Substitutions in a minibinder against a bacterial DUF3088 domain-containing protein

The binder covered a largely polar surface of a bacterial DUF3088 domain-containing protein, where loops presented two arginines, a glutamate and exposed backbone groups. The starting design, a helical minibinder of 94 residues, met this surface with its second helix. All structures and binding outcomes described here came from computational prediction, and none was measured.

Target sequence: MTRDKLFLLRPDFEDPAYPGQRFYCWHCALLEGVLASFPALAEKLDIERVEWPRPRHPVIAMVGEANQSLPLLVLANGQTSERQSGTFEGRAFINDKDRILVALSERHGFPHPHP

Starting binder sequence: GREAEFERELASLQRSLANAAEVLRSLDSVSSEQVGNVLYLFEKLYALARQNPRYGRVAELALEYARRIKAGGETARSLLAMVEDLREEIRRAQ

The two are predicted to dock like this:
């Protein structure tokens, strides 16, 4: 894996706990807005959108069954970050939206979130 | 065989539960996505454990905790306690 990989939840999904309602993940929507605002920088990332229901096989293959929460940034092979949430089989990952935003600034030159 | 596959799946789930506990220890609060991870693991553990009478108590506890999570209102601390309870129950059955 040569690029950082960003997993995002595809919007407009159902949750059986709330029958009859449609949802989007607002953390993922925030990141979609950042990507849309800076498309040249977004090209530095491998972006994969995943359906809401578990099991989320593409995510599991990268970071394991315990770490399926999105948004998720998986660092390129051999890379680390002071922002990382953990590792899985040597792959570093960040599963917190605020840490992801900081890492995007540090690693890829995205403007900083305004305080 | 079936027994070897069961043991491989159980070992994998035990690792996943340990990872989940580590994540939960680091959290002040949980998001719906993080709760969903724990629920997924408990439902998978139930499905596996119910196949083997040796793990019947594990299956009962996993099902009970999955129902509690679905009812809502769990915290990082309460989820961690459930994960640790299940890890201990697995050890007792082994």
């Amino acid at each position: 894996m040569t690029r950082d990989k960003l997993f995002l939840l595809r919007p407009d999904f159902e949750d059986p706990a709330y029958p009859g309602q449609r949802f989007y993940c607002w953390h993922c929507a925030l990141l979609e807005g950042v990507l849309a605002s800076f498309p040249a920088l977004a090209e530095k990332l491998d972006i994969e959108r995943v359906e809401w229901p578990r099991p989320r096989h593409p995510v599991i293959a990268m970071v394991g069954e315990a770490n399926q929460s999105l948004p998720l940034l998986v660092l390129a092979n051999g890379q680390t970050s002071e922002r990382q949430s953990g590792t899985f089989e040597g792959r570093a990952f960040i599963n917190d939206k605020d840490r992801i935003l900081v890492a995007l600034s540090e690693r890829h030159g995205f403007p900083h979130p305004h305080p | 065989g079936r027994e070897a596959e069961f043991e491989r799946e159980l070992a994998s789930l035990q690792r996943s539960l340990a990872n989940a506990a580590e994540v939960l220890r680091s959290l002040d609060s949980v998001s719906s996505e993080q709760v969903g991870n724990v629920l997924y693991l408990f439902e998978k553990l139930y499905a596996l454990a119910r196949q083997n009478p040796r793990y019947g108590r594990v299956a009962e506890l996993a099902l009970e905790y999955a129902r509690r999570i679905k009812a809502g209102g769990e915290t990082a601390r309460s989820l961690l306690a459930m994960v640790e309870d299940l890890r201990e129950e697995i050890r007792r059955a082994q």

Each trial modified the best design so far, called the incumbent, and was compared with it. Trial 1 combined L13N in helix 1 with E33W, Q34S and Y40N in helix 2, and predicted affinity decreased sharply. The binder's Glu33 had formed salt bridges with target Arg54 and Arg56, while its Tyr40 had rested against target Arg54, Pro55 and Glu65. The other two positions had made only marginal contact. The variant could not be placed reliably, plausibly because it lacked both the acid and the aromatic ring.

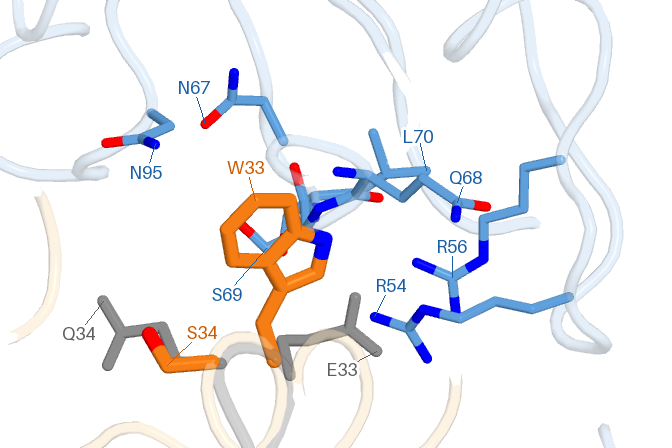
E33W and Q34S are overlaid on the earlier pose near target Arg54, Arg56 and Ser69, with old side chains gray, new ones orange and target residues blue. These views use one predicted model apiece and draw its polar contacts as dashes; only those that persist from model to model count as bonds in the text.

Trial 2 introduced N37D and L41M in helix 2 and greatly improved predicted binding. The binder's Asn37 had hydrogen-bonded to target Arg54 and the backbone of Ala66 and Ser69. Its replacement formed a salt bridge with Arg54 and hydrogen bonds to Ser69 and the backbone of Gln68 and Ser69. A carboxylate probably suited this site because it could pair with the arginine while accepting bonds from the loop. Binder Met41 lost the leucine's packing against target Glu65 and Ala66. Neither substitution was tested alone, and both were carried forward.

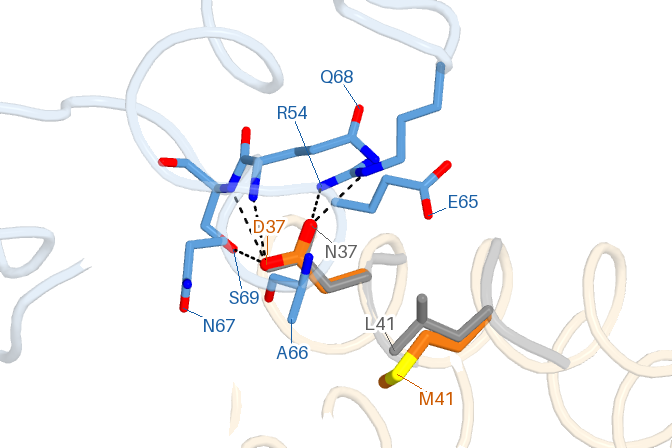
N37D and L41M are shown with target Arg54 and the loop from Glu65 to Ser69.

In trial 3, G36M, D37E, Y40V and K44H, all in helix 2, strongly reduced predicted binding. No dependable pose emerged. The longer acid at binder position 37 may have fitted the loop poorly, and replacing binder Tyr40 and Lys44 removed the side chains that had offered target Glu65 a hydrogen bond and a salt bridge.

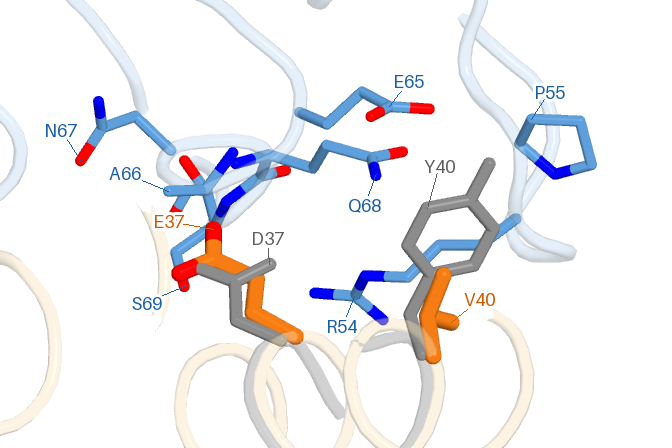
D37E and Y40V are overlaid on the earlier pose beside target Arg54, Pro55, Glu65 and Ser69.

Trial 4 made the single substitution L27Q, in the loop before helix 2, and predicted affinity increased substantially. The leucine had made no stable contact, and the glutamine only grazed target Asn95. Elsewhere, binder Asn19 gained a hydrogen bond to the backbone of target Thr87, binder Met41 settled against target Ala66, and binder Tyr40 lost its packing with target Glu65. The benefit may therefore have been indirect, arising from how helix 1 was seated. Gln27 was retained.

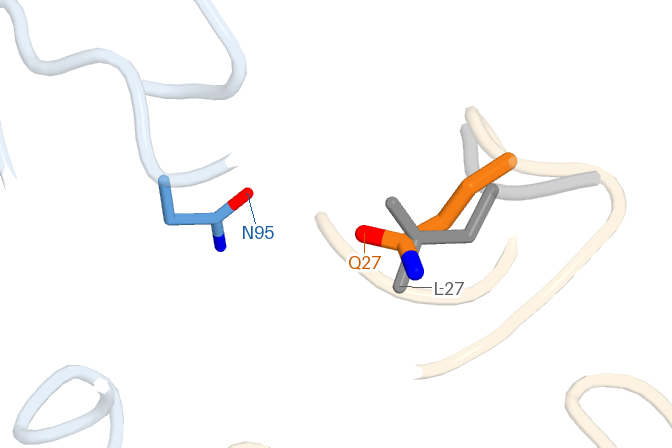
L27Q is shown near target Asn95, with the old binder overlaid on the new pose.

Trial 5 combined Q27S, Q34R, G36Y and K44D, with a large decrease in predicted affinity. The variant's placement was uncertain. Binder Asp44 substituted a like charge for the lysine that had paired with target Glu65, which may have caused repulsion. Added bulk at binder positions 34 and 36, or the loss of Gln27, could also have contributed.

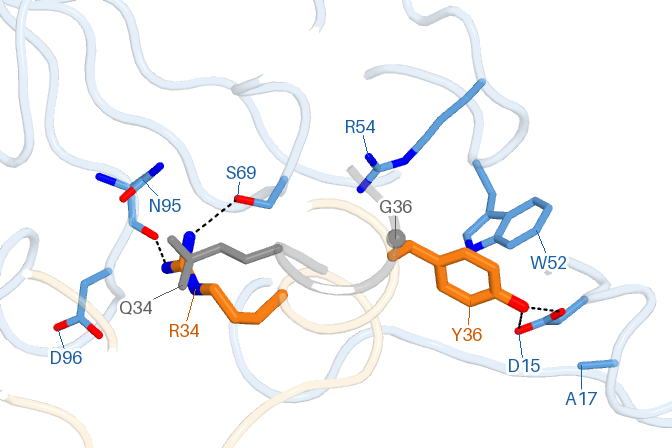
G36Y and Q34R are shown with target Asp15, Trp52, Arg54, Ser69 and Asn95.

With M41L and the helix 3 substitution A62S, trial 6 reduced predicted binding. Binder Leu41 touched target Glu65 as well as Ala66, whereas binder position 62 had no lasting contact in either form. However, the binder's Asn19 lost its hydrogen bonds to target Asn67 and the Thr87 backbone, a loss that may have outweighed the added packing.

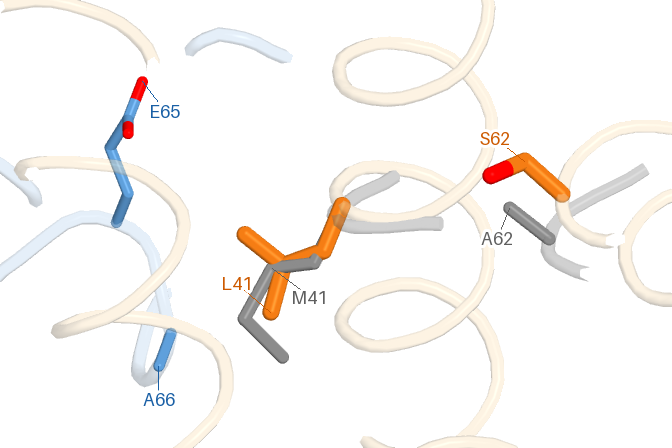
M41L and A62S are shown with target Glu65 and Ala66.

Trial 7 tested Q34L alone in helix 2, and predicted affinity decreased steeply. The glutamine had lightly brushed target Ser69 and Asn95, and the leucine brushed only Ser69. This small local difference explained little. The cost more likely lay elsewhere, since binder Asn19 again lost its hydrogen bonds and binder Asp37 no longer lay against target Ala66.

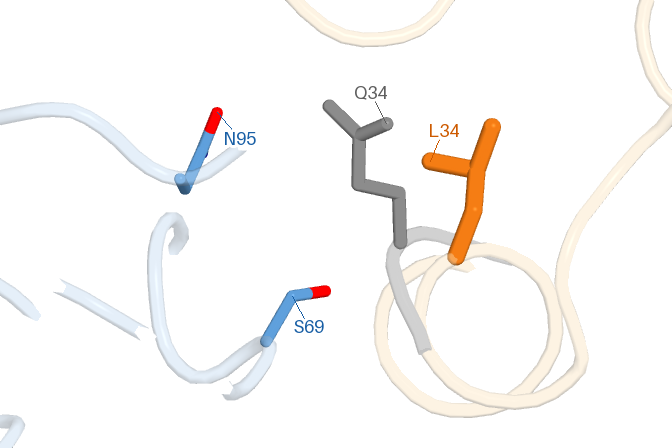
Q34L is shown beside target Ser69 and Asn95.

Trial 8 brought together E33D, M41L, A47E and A76L, and predicted binding improved. Although shorter than glutamate, binder Asp33 preserved the salt bridges to target Arg54 and Arg56 and the hydrogen bond to the Leu70 backbone. Binder Leu41 and Tyr40 regained packing against target Glu65, this time without disturbing binder Asn19. The binder's Glu47 in helix 2 and Leu76 in helix 4 made no persistent target contact. The contacts did not reveal which substitution was responsible, and all four entered the incumbent.

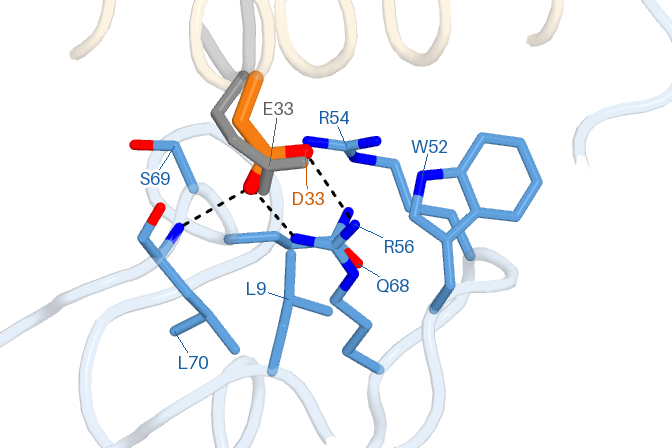
E33D is shown with target Arg54, Arg56, Ser69 and Leu70.

In trial 9, the helix 1 substitutions N19H, A20L and S26D, together with D33E, decreased predicted affinity. Binder His19 kept the asparagine's hydrogen bonds and added packing against target Phe88 and Phe93. In contrast, binder Asp26 lost the serine's hydrogen bonds to target Arg99 and the Ser85 backbone. Contacts at binder positions 20 and 33 stayed the same, while binder Asp37 lost its packing with target Ala66. The new aromatic contacts apparently did not compensate for the other changes.

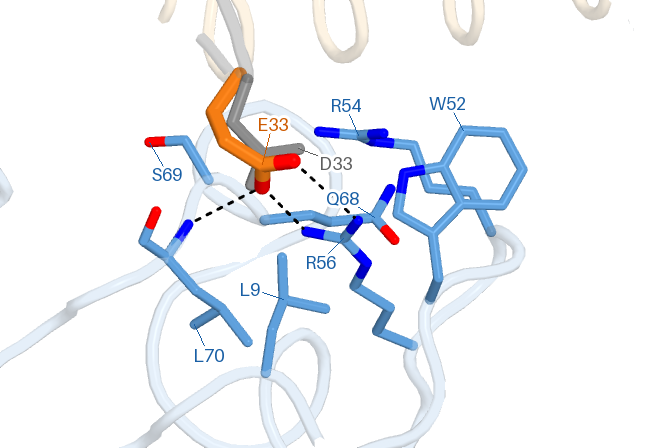
D33E is shown among target Trp52, Arg54, Arg56, Ser69 and Leu70.

Trial 10 paired G36Y with L41H, and predicted binding was greatly reduced. Binder Gly36 had scarcely reached target Arg54, whereas the tyrosine hydrogen-bonded to target Asp15 and leaned on Trp52. Binder His41 kept contact with target Ala66 but not Glu65. The binder shifted, and its Glu22 gained a salt bridge to target Arg99 while its Asn19 lost the bonds to target Asn67 and Thr87. The new contacts seemed to come at the expense of a better overall fit.

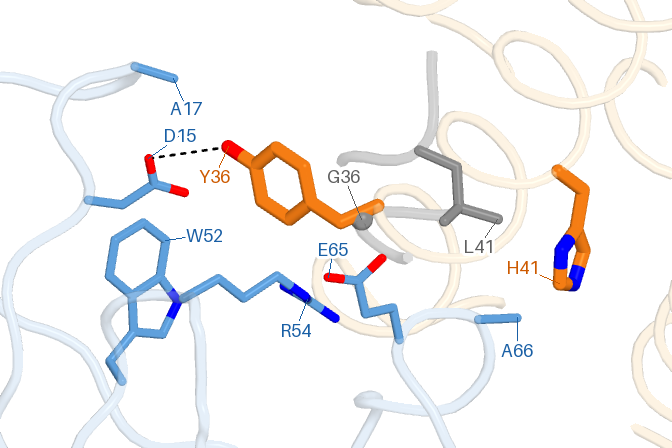
G36Y and L41H are shown with target Asp15, Trp52, Arg54, Glu65 and Ala66.

D37H, the sole substitution in trial 11, caused a large decrease in predicted affinity. The aspartate had linked target Arg54 with the backbone of Gln68 and Ser69. Histidine, being bulkier and lacking the negative charge, presumably could not do the same, and this one change left the binder without a reliable pose.

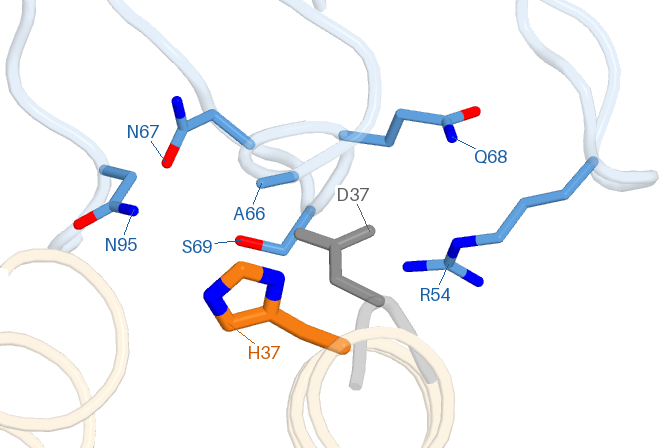
D37H is shown beside target Arg54, Ala66, Gln68 and Ser69.

Trial 12 introduced Q34M and left predicted binding essentially unchanged. The methionine lay against target Ser69, as the glutamine had, and also reached Asn95. Binder Gln27 gained a hydrogen bond to target Asn95, and binder Asp28 a salt bridge to target Arg99, but the incumbent stood. Since leucine had fared badly here, an unbranched, flexible side chain may have mattered more than polarity, although the two trials began from different incumbents.

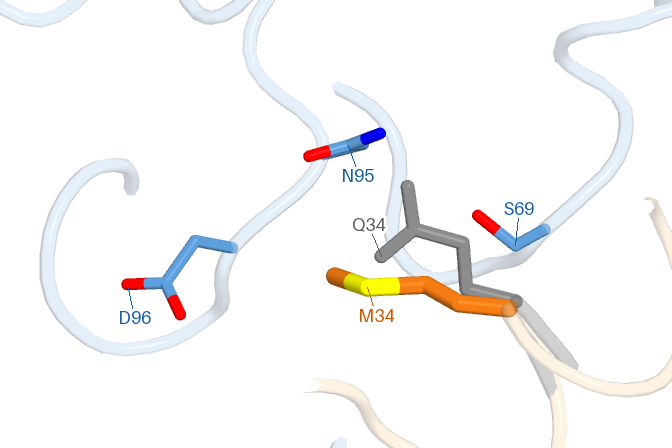
Q34M is shown with target Ser69, Asn95 and Asp96.

In trial 13, Q27R decreased predicted affinity. The glutamine had only skimmed target Asn95 and Arg99, whereas the arginine hydrogen-bonded to Asn95 and formed a salt bridge with target Asp96. Binder Gln34 also gained bonds to Asn95, but binder Asn19 lost its bond to the backbone of target Thr87. Closer engagement of the binder's loop may have drawn helix 1 out of position.

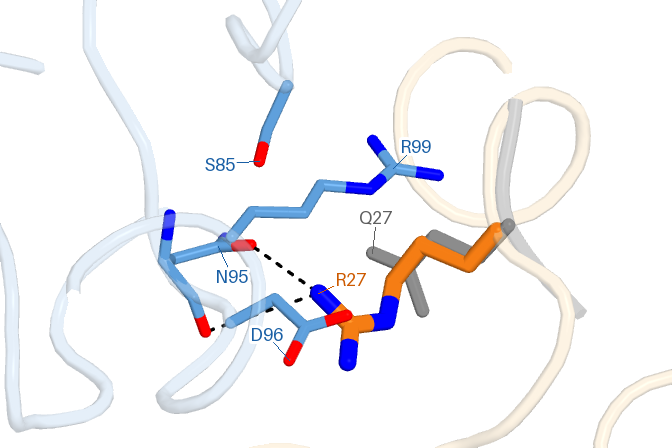
Q27R is shown with target Ser85, Asn95, Asp96 and Arg99.

Trial 14 combined D37S and Y40G, which severely reduced predicted binding. The serine lacked the charge that had paired with target Arg54, and the glycine lacked the ring that had covered Arg54, Pro55 and Glu65. No well-defined complex was obtained, consistent with the loss of central contacts.

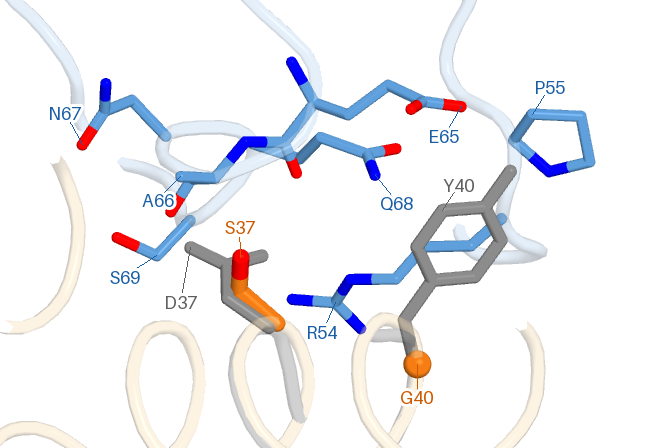
D37S and Y40G are overlaid on the earlier pose near target Arg54, Pro55, Glu65 and Ser69.

Trial 15 applied S26Q, D33T, D37S and L41K, and predicted affinity decreased greatly. Both binder aspartates facing the target's arginines were removed, along with the serine that had bonded to target Ser85 and the leucine that had covered Glu65 and Ala66. The variant had no trustworthy placement, so loss of charge pairing remained a likely but unisolated cause.

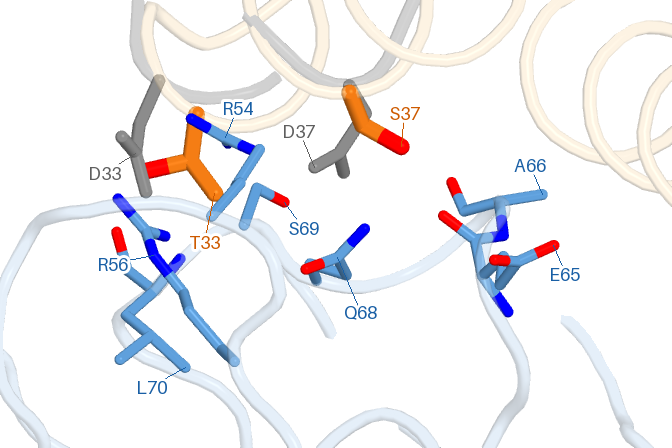
D33T and D37S are overlaid on the earlier pose near target Arg54, Arg56, Gln68 and Ser69.

In trial 16, N19Q and D33E reduced predicted binding. Binder Gln19, one methylene longer than asparagine, lost the hydrogen bonds to target Asn67 and Thr87 and made only glancing contacts. Binder Glu33 kept the aspartate's interactions and added a backbone hydrogen bond to target Ser69. The contacts pointed to position 19, although D33E had also appeared in trial 9 and could have contributed to both decreases.

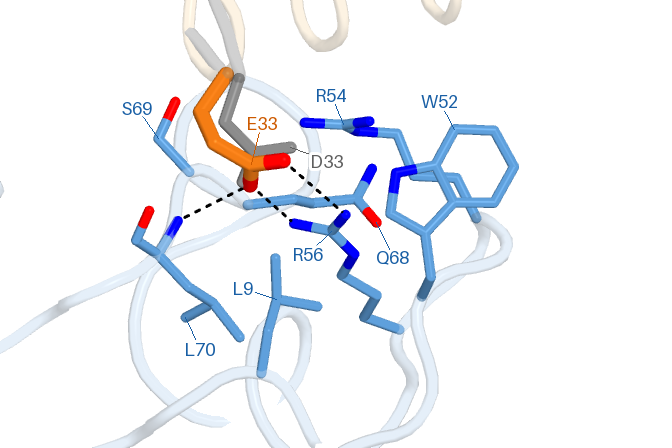
D33E is shown beside target Arg54, Arg56, Gln68, Ser69 and Leu70.

The best design overall came from trial 8, and its predicted binding was greatly improved over the start, with a confidently modelled interface. It carried L27Q, E33D, N37D, A47E and A76L, position 41 having returned to leucine.

Final binder sequence: GREAEFERELASLQRSLANAAEVLRSQDSVSSDQVGDVLYLFEKLYELARQNPRYGRVAELALEYARRIKAGGETLRSLLAMVEDLREEIRRAQ

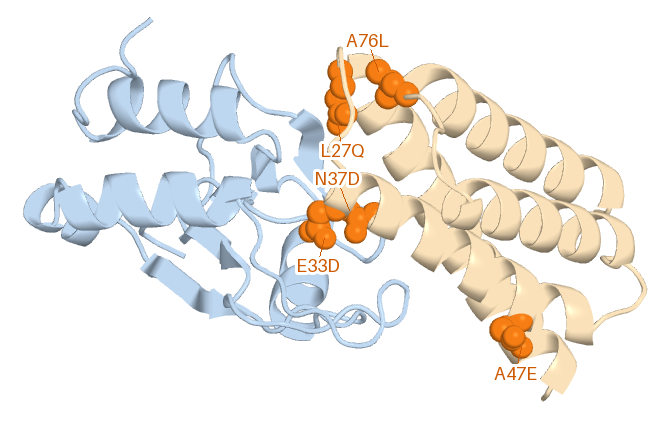
The final complex is shown with the target pale blue, the binder pale orange and side chains that differ from the start as orange spheres.

Taken together, the predictions favored acidic side chains on helix 2 facing target Arg54, Arg56 and the backbone from Gln68 to Leu70. Aspartate was preferred at binder position 37, while either acid made the contacts at 33, with a possible edge for aspartate. The binder's aromatic Tyr40, aliphatic Leu41 or Met41, and basic Lys44 covered the patch around target Glu65 and Ala66, and its position 34 accepted glutamine or methionine. On helix 1, the small polar Asn19 and Ser26 bonded to the target's strand backbone, and binder Val23 rested on target Phe93. Glutamine was favored over leucine or arginine at binder position 27. The predictions argued against histidine at 37 and leucine at 34 and, from combined substitutions only, against bulk at 36 or removal of Tyr40 or Lys44. They also disfavored new contacts gained at the cost of the hydrogen bonds made by the binder's Asn19.